The target is the GAF domain of the sensor protein LytS from Bacillus subtilis.

Target sequence: LNENSCKSVAAIIHKLTGTDAVSLTDKEKILAHVGAGMDHHIPSKSLITGLSKKVIKTGHIMKAISQEEIECTHAECPLHAAIVLPLTSNGNTIGTLKMYFKSPAGLSQVEEELAEGLAMLFSTQL

Starting nanobody, numbered sequentially along the chain: QVQLVESGGGVVQPGRSLRLSCAASGFTSNTLGMGWYRQAPGKQRELVARIIVPVDHINYADSVKGRFTISRDNSKNTMYLQMNSLKPEDTAVYYCAALVRLPGLPYEEHWGQGTQVTVSS

This is the structural model for those sequences.
Amino acid sequence: LNENSCKSVAAIIHKLTGTDAVSLTDKEKILAHVGAGMDHHIPSKSLITGLSKKVIKTGHIMKAISQEEIECTHAECPLHAAIVLPLTSNGNTIGTLKMYFKSPAGLSQVEEELAEGLAMLFSTQL
Amino acid sequence: QVQLVESGGGVVQPGRSLRLSCAASGFTSNTLGMGWYRQAPGKQRELVARIIVPVDHINYADSVKGRFTISRDNSKNTMYLQMNSLKPEDTAVYYCAALVRLPGLPYEEHWGQGTQVTVSS
Repeated sequence: LNENSCKSVAAIIHKLTGTDAVSLTDKEKILAHVGAGMDHHIPSKSLITGLSKKVIKTGHIMKAISQEEIECTHAECPLHAAIVLPLTSNGNTIGTLKMYFKSPAGLSQVEEELAEGLAMLFSTQL
Repeated sequence: QVQLVESGGGVVQPGRSLRLSCAASGFTSNTLGMGWYRQAPGKQRELVARIIVPVDHINYADSVKGRFTISRDNSKNTMYLQMNSLKPEDTAVYYCAALVRLPGLPYEEHWGQGTQVTVSS
């Protein structure tokens, strides 16, 4: 995974889905972030959250419906909901796709099948 | 070079139907999305319907769900918008748009010139 490829994919997913923000990570840090929260979700500087670590360890999709569950330490973060998906290569989870929303209502409108399809599609292109 | 040409607009009475077409040329396997947007006088352009091509997923604006259907015919490189049960609120210029992935860039947007739809008694 590299920042330029992740930046491109994050921008594409953000545009295609209209989510409030999109992030791509490896196993340690954010590689790209597009949308709300760009001022404190910093590629190559911001570490992955405990939620992302759980997704990487288990390979299972996880959702967050509050700022506490997202585990963002920025007090005024506008992102209050997320769906986090594993990025898989050769049977191994190599990172995560995160789709963020300003409210749980936005998350409830996202189809998991769409999010899974995008994660699978772009895992082969990263 | 991608080119998009809309057709099928016109003036119709409420409750009637129209079918818009978007003829596309210059498309490659790099198409990410195709869709219809509309802009009413004094309003911002809004999404009507979009196909996310690689995963074959369709989104509709809430205001048109159940009344409008987006589809495409790959053999003719044409996208369609079937608009049923038209209302005066649907009056707008309708644009087709495509999102294409380019080497070295995340994507490029292409827009048609628009076709007028007017729903009035």

All structures and effects on binding described here are computed predictions, not laboratory measurements.

Trial 1 makes the swaps R50Y and I52W in the binder's CDR2 loop and Y107V in CDR3, and predicted binding is weaker. In the starting design, which remains the baseline, Arg50 hydrogen-bonds to the backbone of target Leu16, Ile52 rests on target Leu16 and Leu114, and Tyr107 covers target Ala11, Ile12 and Lys15. The variant cannot be placed reliably, and no single swap can be blamed.

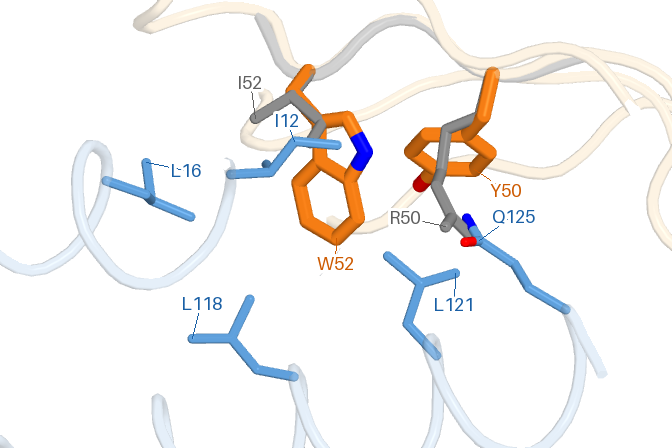
I52W and R50Y near target Leu16, Leu118 and Leu121, with the old binder laid onto the new pose (old side chains gray, new ones orange, target residues blue). Each close-up shows one of several predicted models, with close polar atoms joined by dashes; the text follows the consensus of the predictions, so the two can differ.

In trial 2, L32W in CDR1 and H57Y in CDR2 make predicted affinity fall sharply. The baseline's Leu32 lies against target Ile12 and Leu16, and its His57 against target Glu111 and Leu114. Both replacements are bulkier, but without a dependable pose, crowding is only a conjecture.

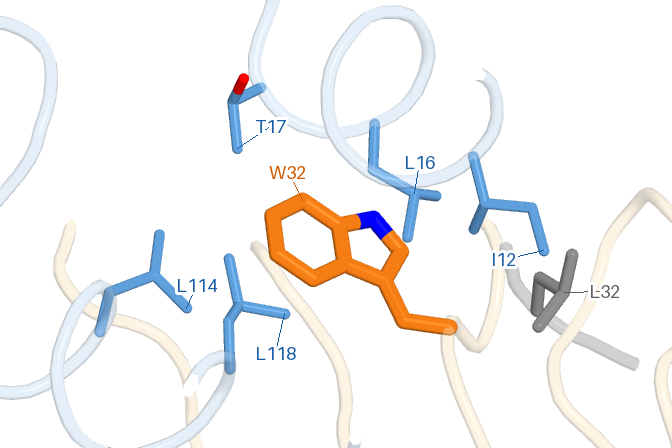
L32W beside target Ile12, Leu16 and Leu118.

Trial 3 combines R50D, P54M and H57M in CDR2, and the modelled interaction gets much weaker. The swaps reverse the charge at position 50, remove a rigid proline that sits on target Leu121, and replace the ring that meets target Glu111 and Leu114. No trustworthy arrangement emerges to show which matters.

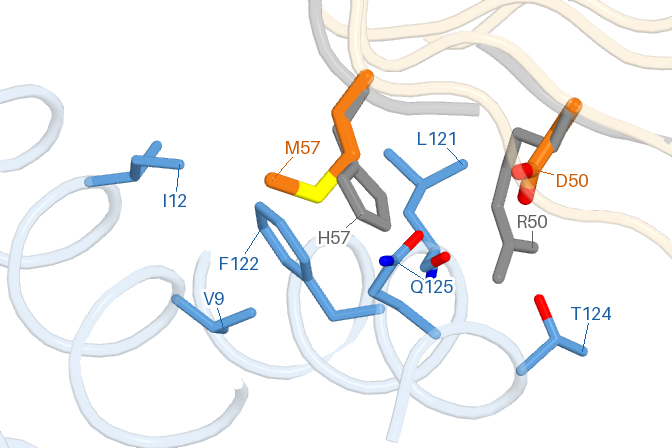
H57M and R50D near target Ile12, Phe122 and Gln125, with the old binder superposed on the new pose.

With N59Y in CDR2 and R101Y in CDR3, trial 4 leaves predicted binding essentially unchanged, so neither is kept. Binder position 59 has no consistent partner before or after. Tyr101 still touches target Ile12 and trades arginine's hydrogen bond to target Gln125 for packing against Phe122, an exchange that may roughly balance.

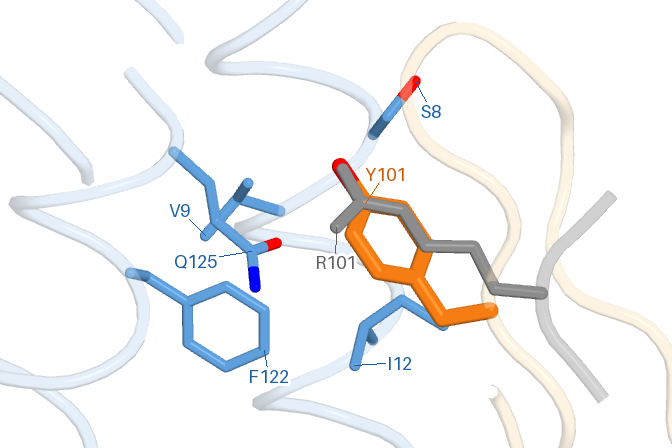
R101Y among target Ile12, Phe122 and Gln125.

Trial 5 pairs L32W with R50I, and predicted affinity rises greatly, making this the new baseline. Trp32 keeps leucine's contacts with target Ile12 and Leu16 and also reaches Phe122. Ile50 lies against target Leu16 instead of bonding to its backbone. The pose shifts, bringing binder framework residues Tyr37 and Leu47 onto target Lys15 and Thr17, respectively. Both swaps plausibly suit this nonpolar helical surface, although trial 2 suggests that tryptophan's value depends on its neighbours.

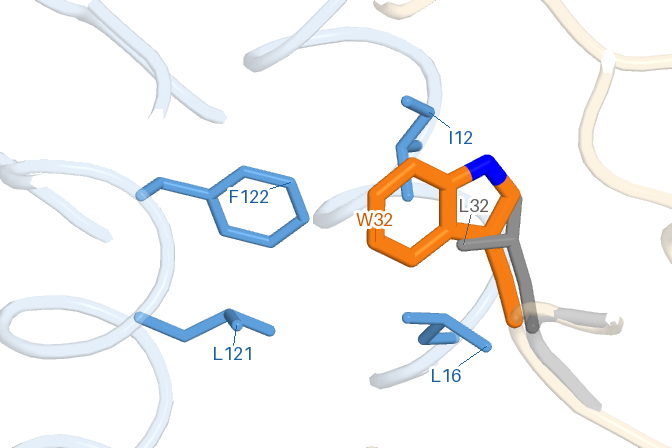
L32W with target Ile12, Leu16, Leu121 and Phe122.

For trial 6, which introduces N59Y with the CDR3 swaps L99V and L105Y, the predicted effect is strongly negative. In the shifted baseline, Asn59 hydrogen-bonds to the backbone of target Leu16 and Thr17, so it has more to lose than in trial 4. Leu99 meets target Lys15 and Leu16, while Leu105 spans target Ser5, Val9, Phe122 and Gln125. The variant's placement is too uncertain to reveal the cause.

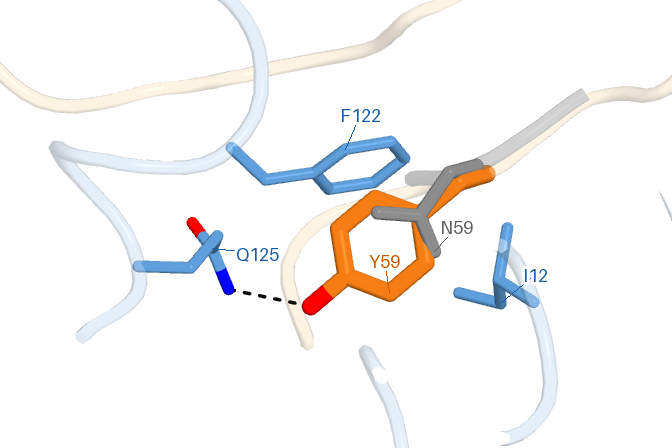
N59Y with target Ile12, Phe122 and Gln125, the old binder overlaid on the new pose.

Trial 7 makes only G33R, in CDR1, and predicted binding is far weaker. Gly33 just grazes target Leu16, and with arginine there the binder finds no convincing pose. A long, charged side chain probably fits poorly so near this nonpolar patch.

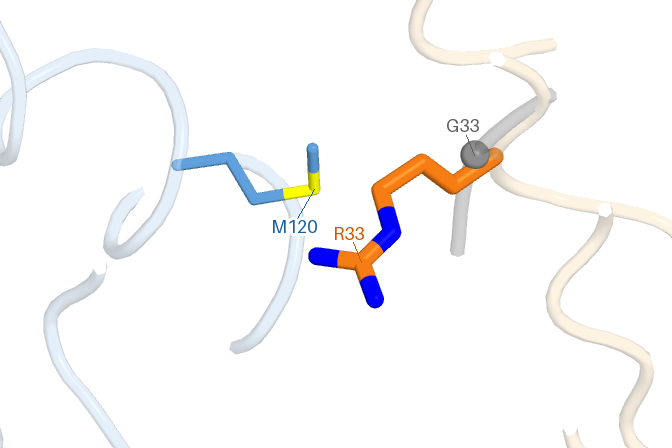
G33R and target Met120, with the old binder aligned to the new pose.

The modelled interaction gets stronger in trial 8 with V55L in CDR2 and R101L and P106G in CDR3, and all three join the baseline. Leu55 adds target Leu118 to valine's contacts with Gly117 and Leu121. Where Arg101 only brushed target Gln125, Leu101 settles against Ser8 and Phe122. Gly106 lightly touches target Ser8, whereas proline had no stable partner. Fuller nonpolar packing is a likely reason, though the swaps are not separated.

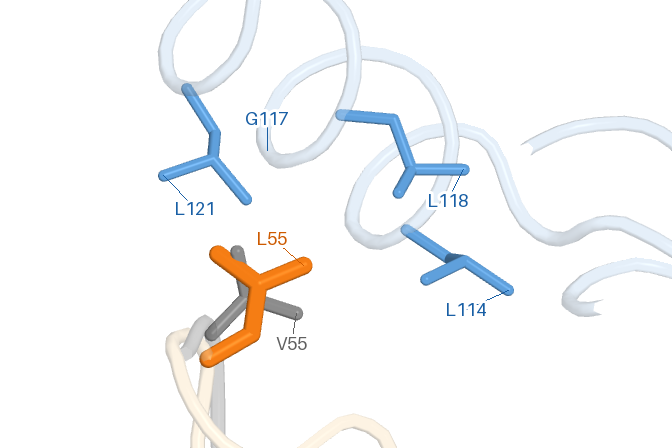
V55L against target Gly117, Leu118 and Leu121.

Trial 9 alters CDR3 with L101Q, L105N and Y107W, and predicted affinity holds about level, leaving the baseline in place. Gln101 loses leucine's contacts, while Asn105 adds hydrogen bonds to target Ser5 and the backbone of Gln125. Trp107 stays on target Ala11 and Ile12 and bonds to the Ser8 backbone. The polar gains may offset the lost packing.

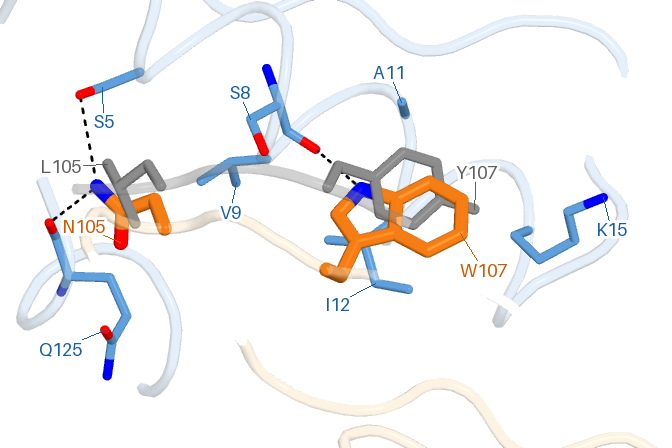
Y107W and L105N near target Ser5, Ser8, Ile12 and Gln125.

G106Q and Y107W have a negative predicted effect in trial 10. Gln106, like glycine, hardly meets target Ser8. Trp107 bonds to that serine and reaches target Phe122 but leaves Ala11. Meanwhile, binder Leu101 loses target Ser8 and Phe122, and Trp32 loses target Ile12, so the larger ring may be displacing its neighbours here.

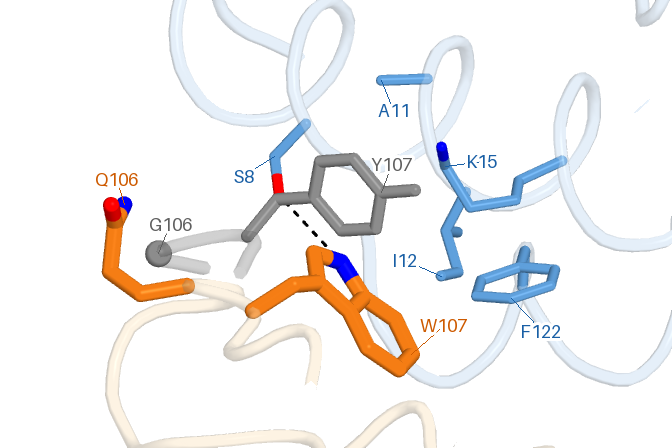
Y107W and G106Q beside target Ser8, Ile12 and Phe122.

Trial 11 restores starting residues through W32L, L55V and G106P, and predicted affinity falls steeply. The baseline's Trp32 spans target Ile12, Leu121, Phe122 and Gln125, whereas Leu32 merely skims Ile12 and Leu16. Val55 retains only target Gly117, and Pro106 makes no lasting contact. The pose also moves, costing binder Asn59 its bond to target Leu16. Smaller side chains appear to leave the surface underfilled.

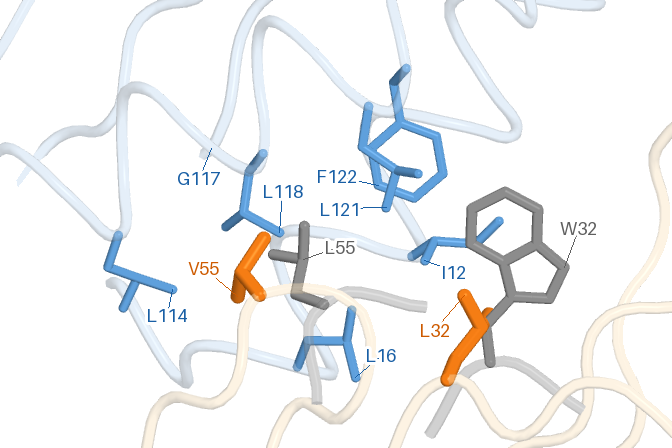
W32L and L55V facing target Ile12, Gly117, Leu118 and Phe122.

Trial 12 makes W32L alone, and predicted binding is weaker. Of tryptophan's target partners, leucine keeps only Ile12, which suggests that the broad ring helps by bridging the two helical stretches. The milder loss than in trial 11 implies that binder Leu55, Gly106 or both also contribute.

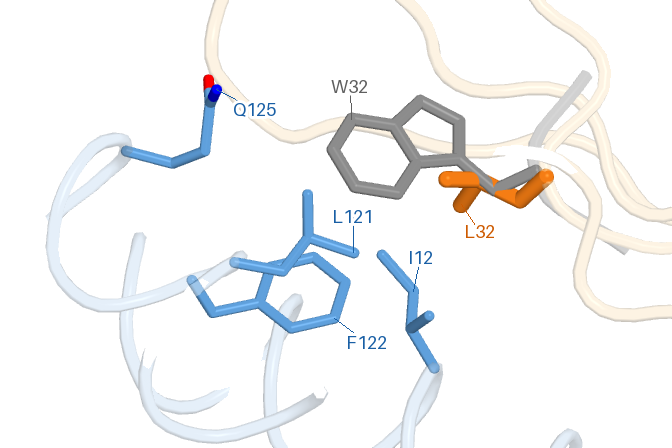
W32L with target Ile12, Leu121, Phe122 and Gln125.

After the CDR3 swaps L99M, L105Y and Y107W in trial 13, the modelled interaction gets far weaker. Met99 keeps target Ile12 and Lys15 but loses Leu16, Tyr105 merely repeats leucine's contacts with target Ser5 and Ser8, and Trp107 extends onto target Lys15. Binder Tyr37 stops packing against that lysine, and Trp32 leaves target Ile12. The added bulk may disturb neighbouring contacts, but no swap is isolated.

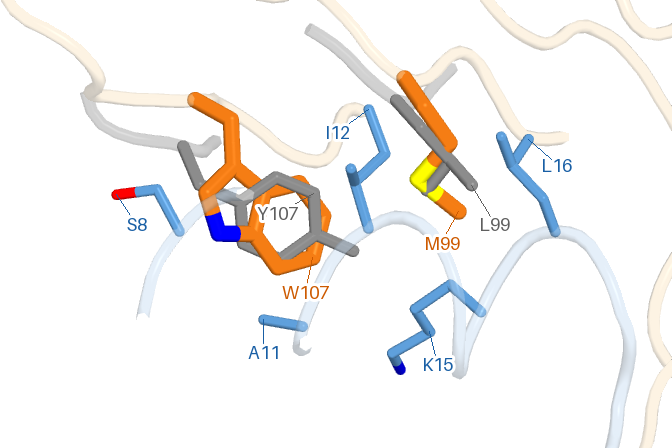
Y107W and L99M near target Ile12, Lys15 and Leu16.

In trial 14, G104N in CDR3 has a slightly positive predicted effect and enters the baseline. Neither residue touches the target consistently, and binder Leu101 loses target Ser8, so the contacts do not explain the gain.

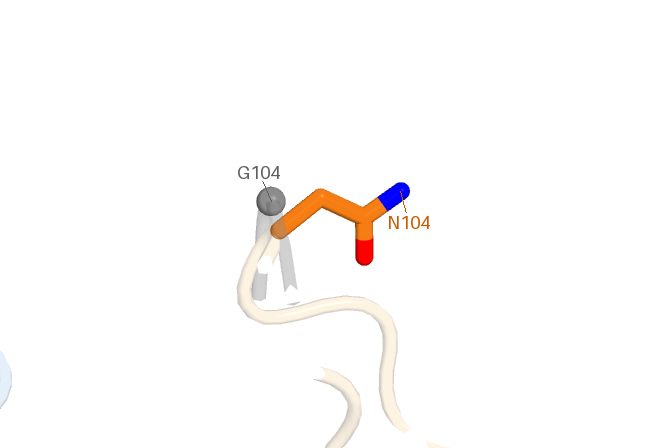
G104N, with no target residue near enough to draw.

Trial 15 makes the reversion I50R, and predicted binding is much weaker. Ile50 simply rests on target Leu16, while Arg50 lies against both Leu16 and Thr17 and bonds to their backbones. However, binder Trp32 loses target Ile12 and Gln125, and Tyr37 loses its bond to the backbone of target Lys15. Arginine's local gains seem to come at the expense of the wider fit.

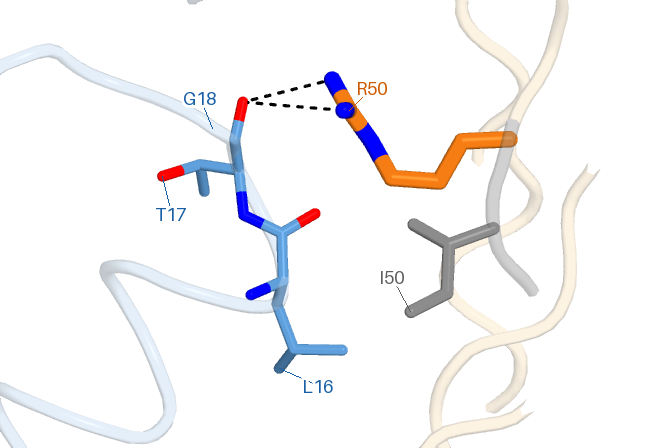
I50R beside target Leu16, Thr17 and Gly18.

The best design comes from trial 14. It carries L32W, R50I, V55L, R101L, G104N and P106G, and its predicted binding is far stronger than the starting nanobody's.

Final sequence: QVQLVESGGGVVQPGRSLRLSCAASGFTSNTWGMGWYRQAPGKQRELVAIIIVPLDHINYADSVKGRFTISRDNSKNTMYLQMNSLKPEDTAVYYCAALVLLPNLGYEEHWGQGTQVTVSS

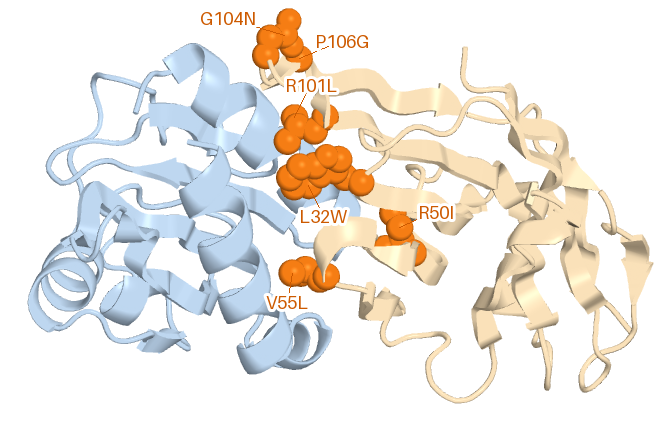
The final complex, with the target pale blue, the binder pale orange and side chains that differ from the start as orange spheres.

The predictions favor a binder that covers the target's nonpolar helical surface around Ile12, Leu16, Leu118, Leu121 and Phe122. The clearest preferences, each supported by a single reversion, are a broad tryptophan at binder position 32 and a compact, nonpolar isoleucine at 50. Leucines at 55 and 101 and glycine at 106 are favored as a group. Around this core, the modelled binder retains Leu99, Leu105 and Tyr107 for packing, Tyr37 and Asn59 for hydrogen bonds to the target backbone, and Glu109 for a salt bridge to target Lys15.

The predictions disfavor arginine at binder positions 33 and 50, and no combination containing Tyr59, Tyr105 or Trp107 improves on its baseline. Extra hydrogen bonds or bulk appear worthwhile only when they leave the central packing intact.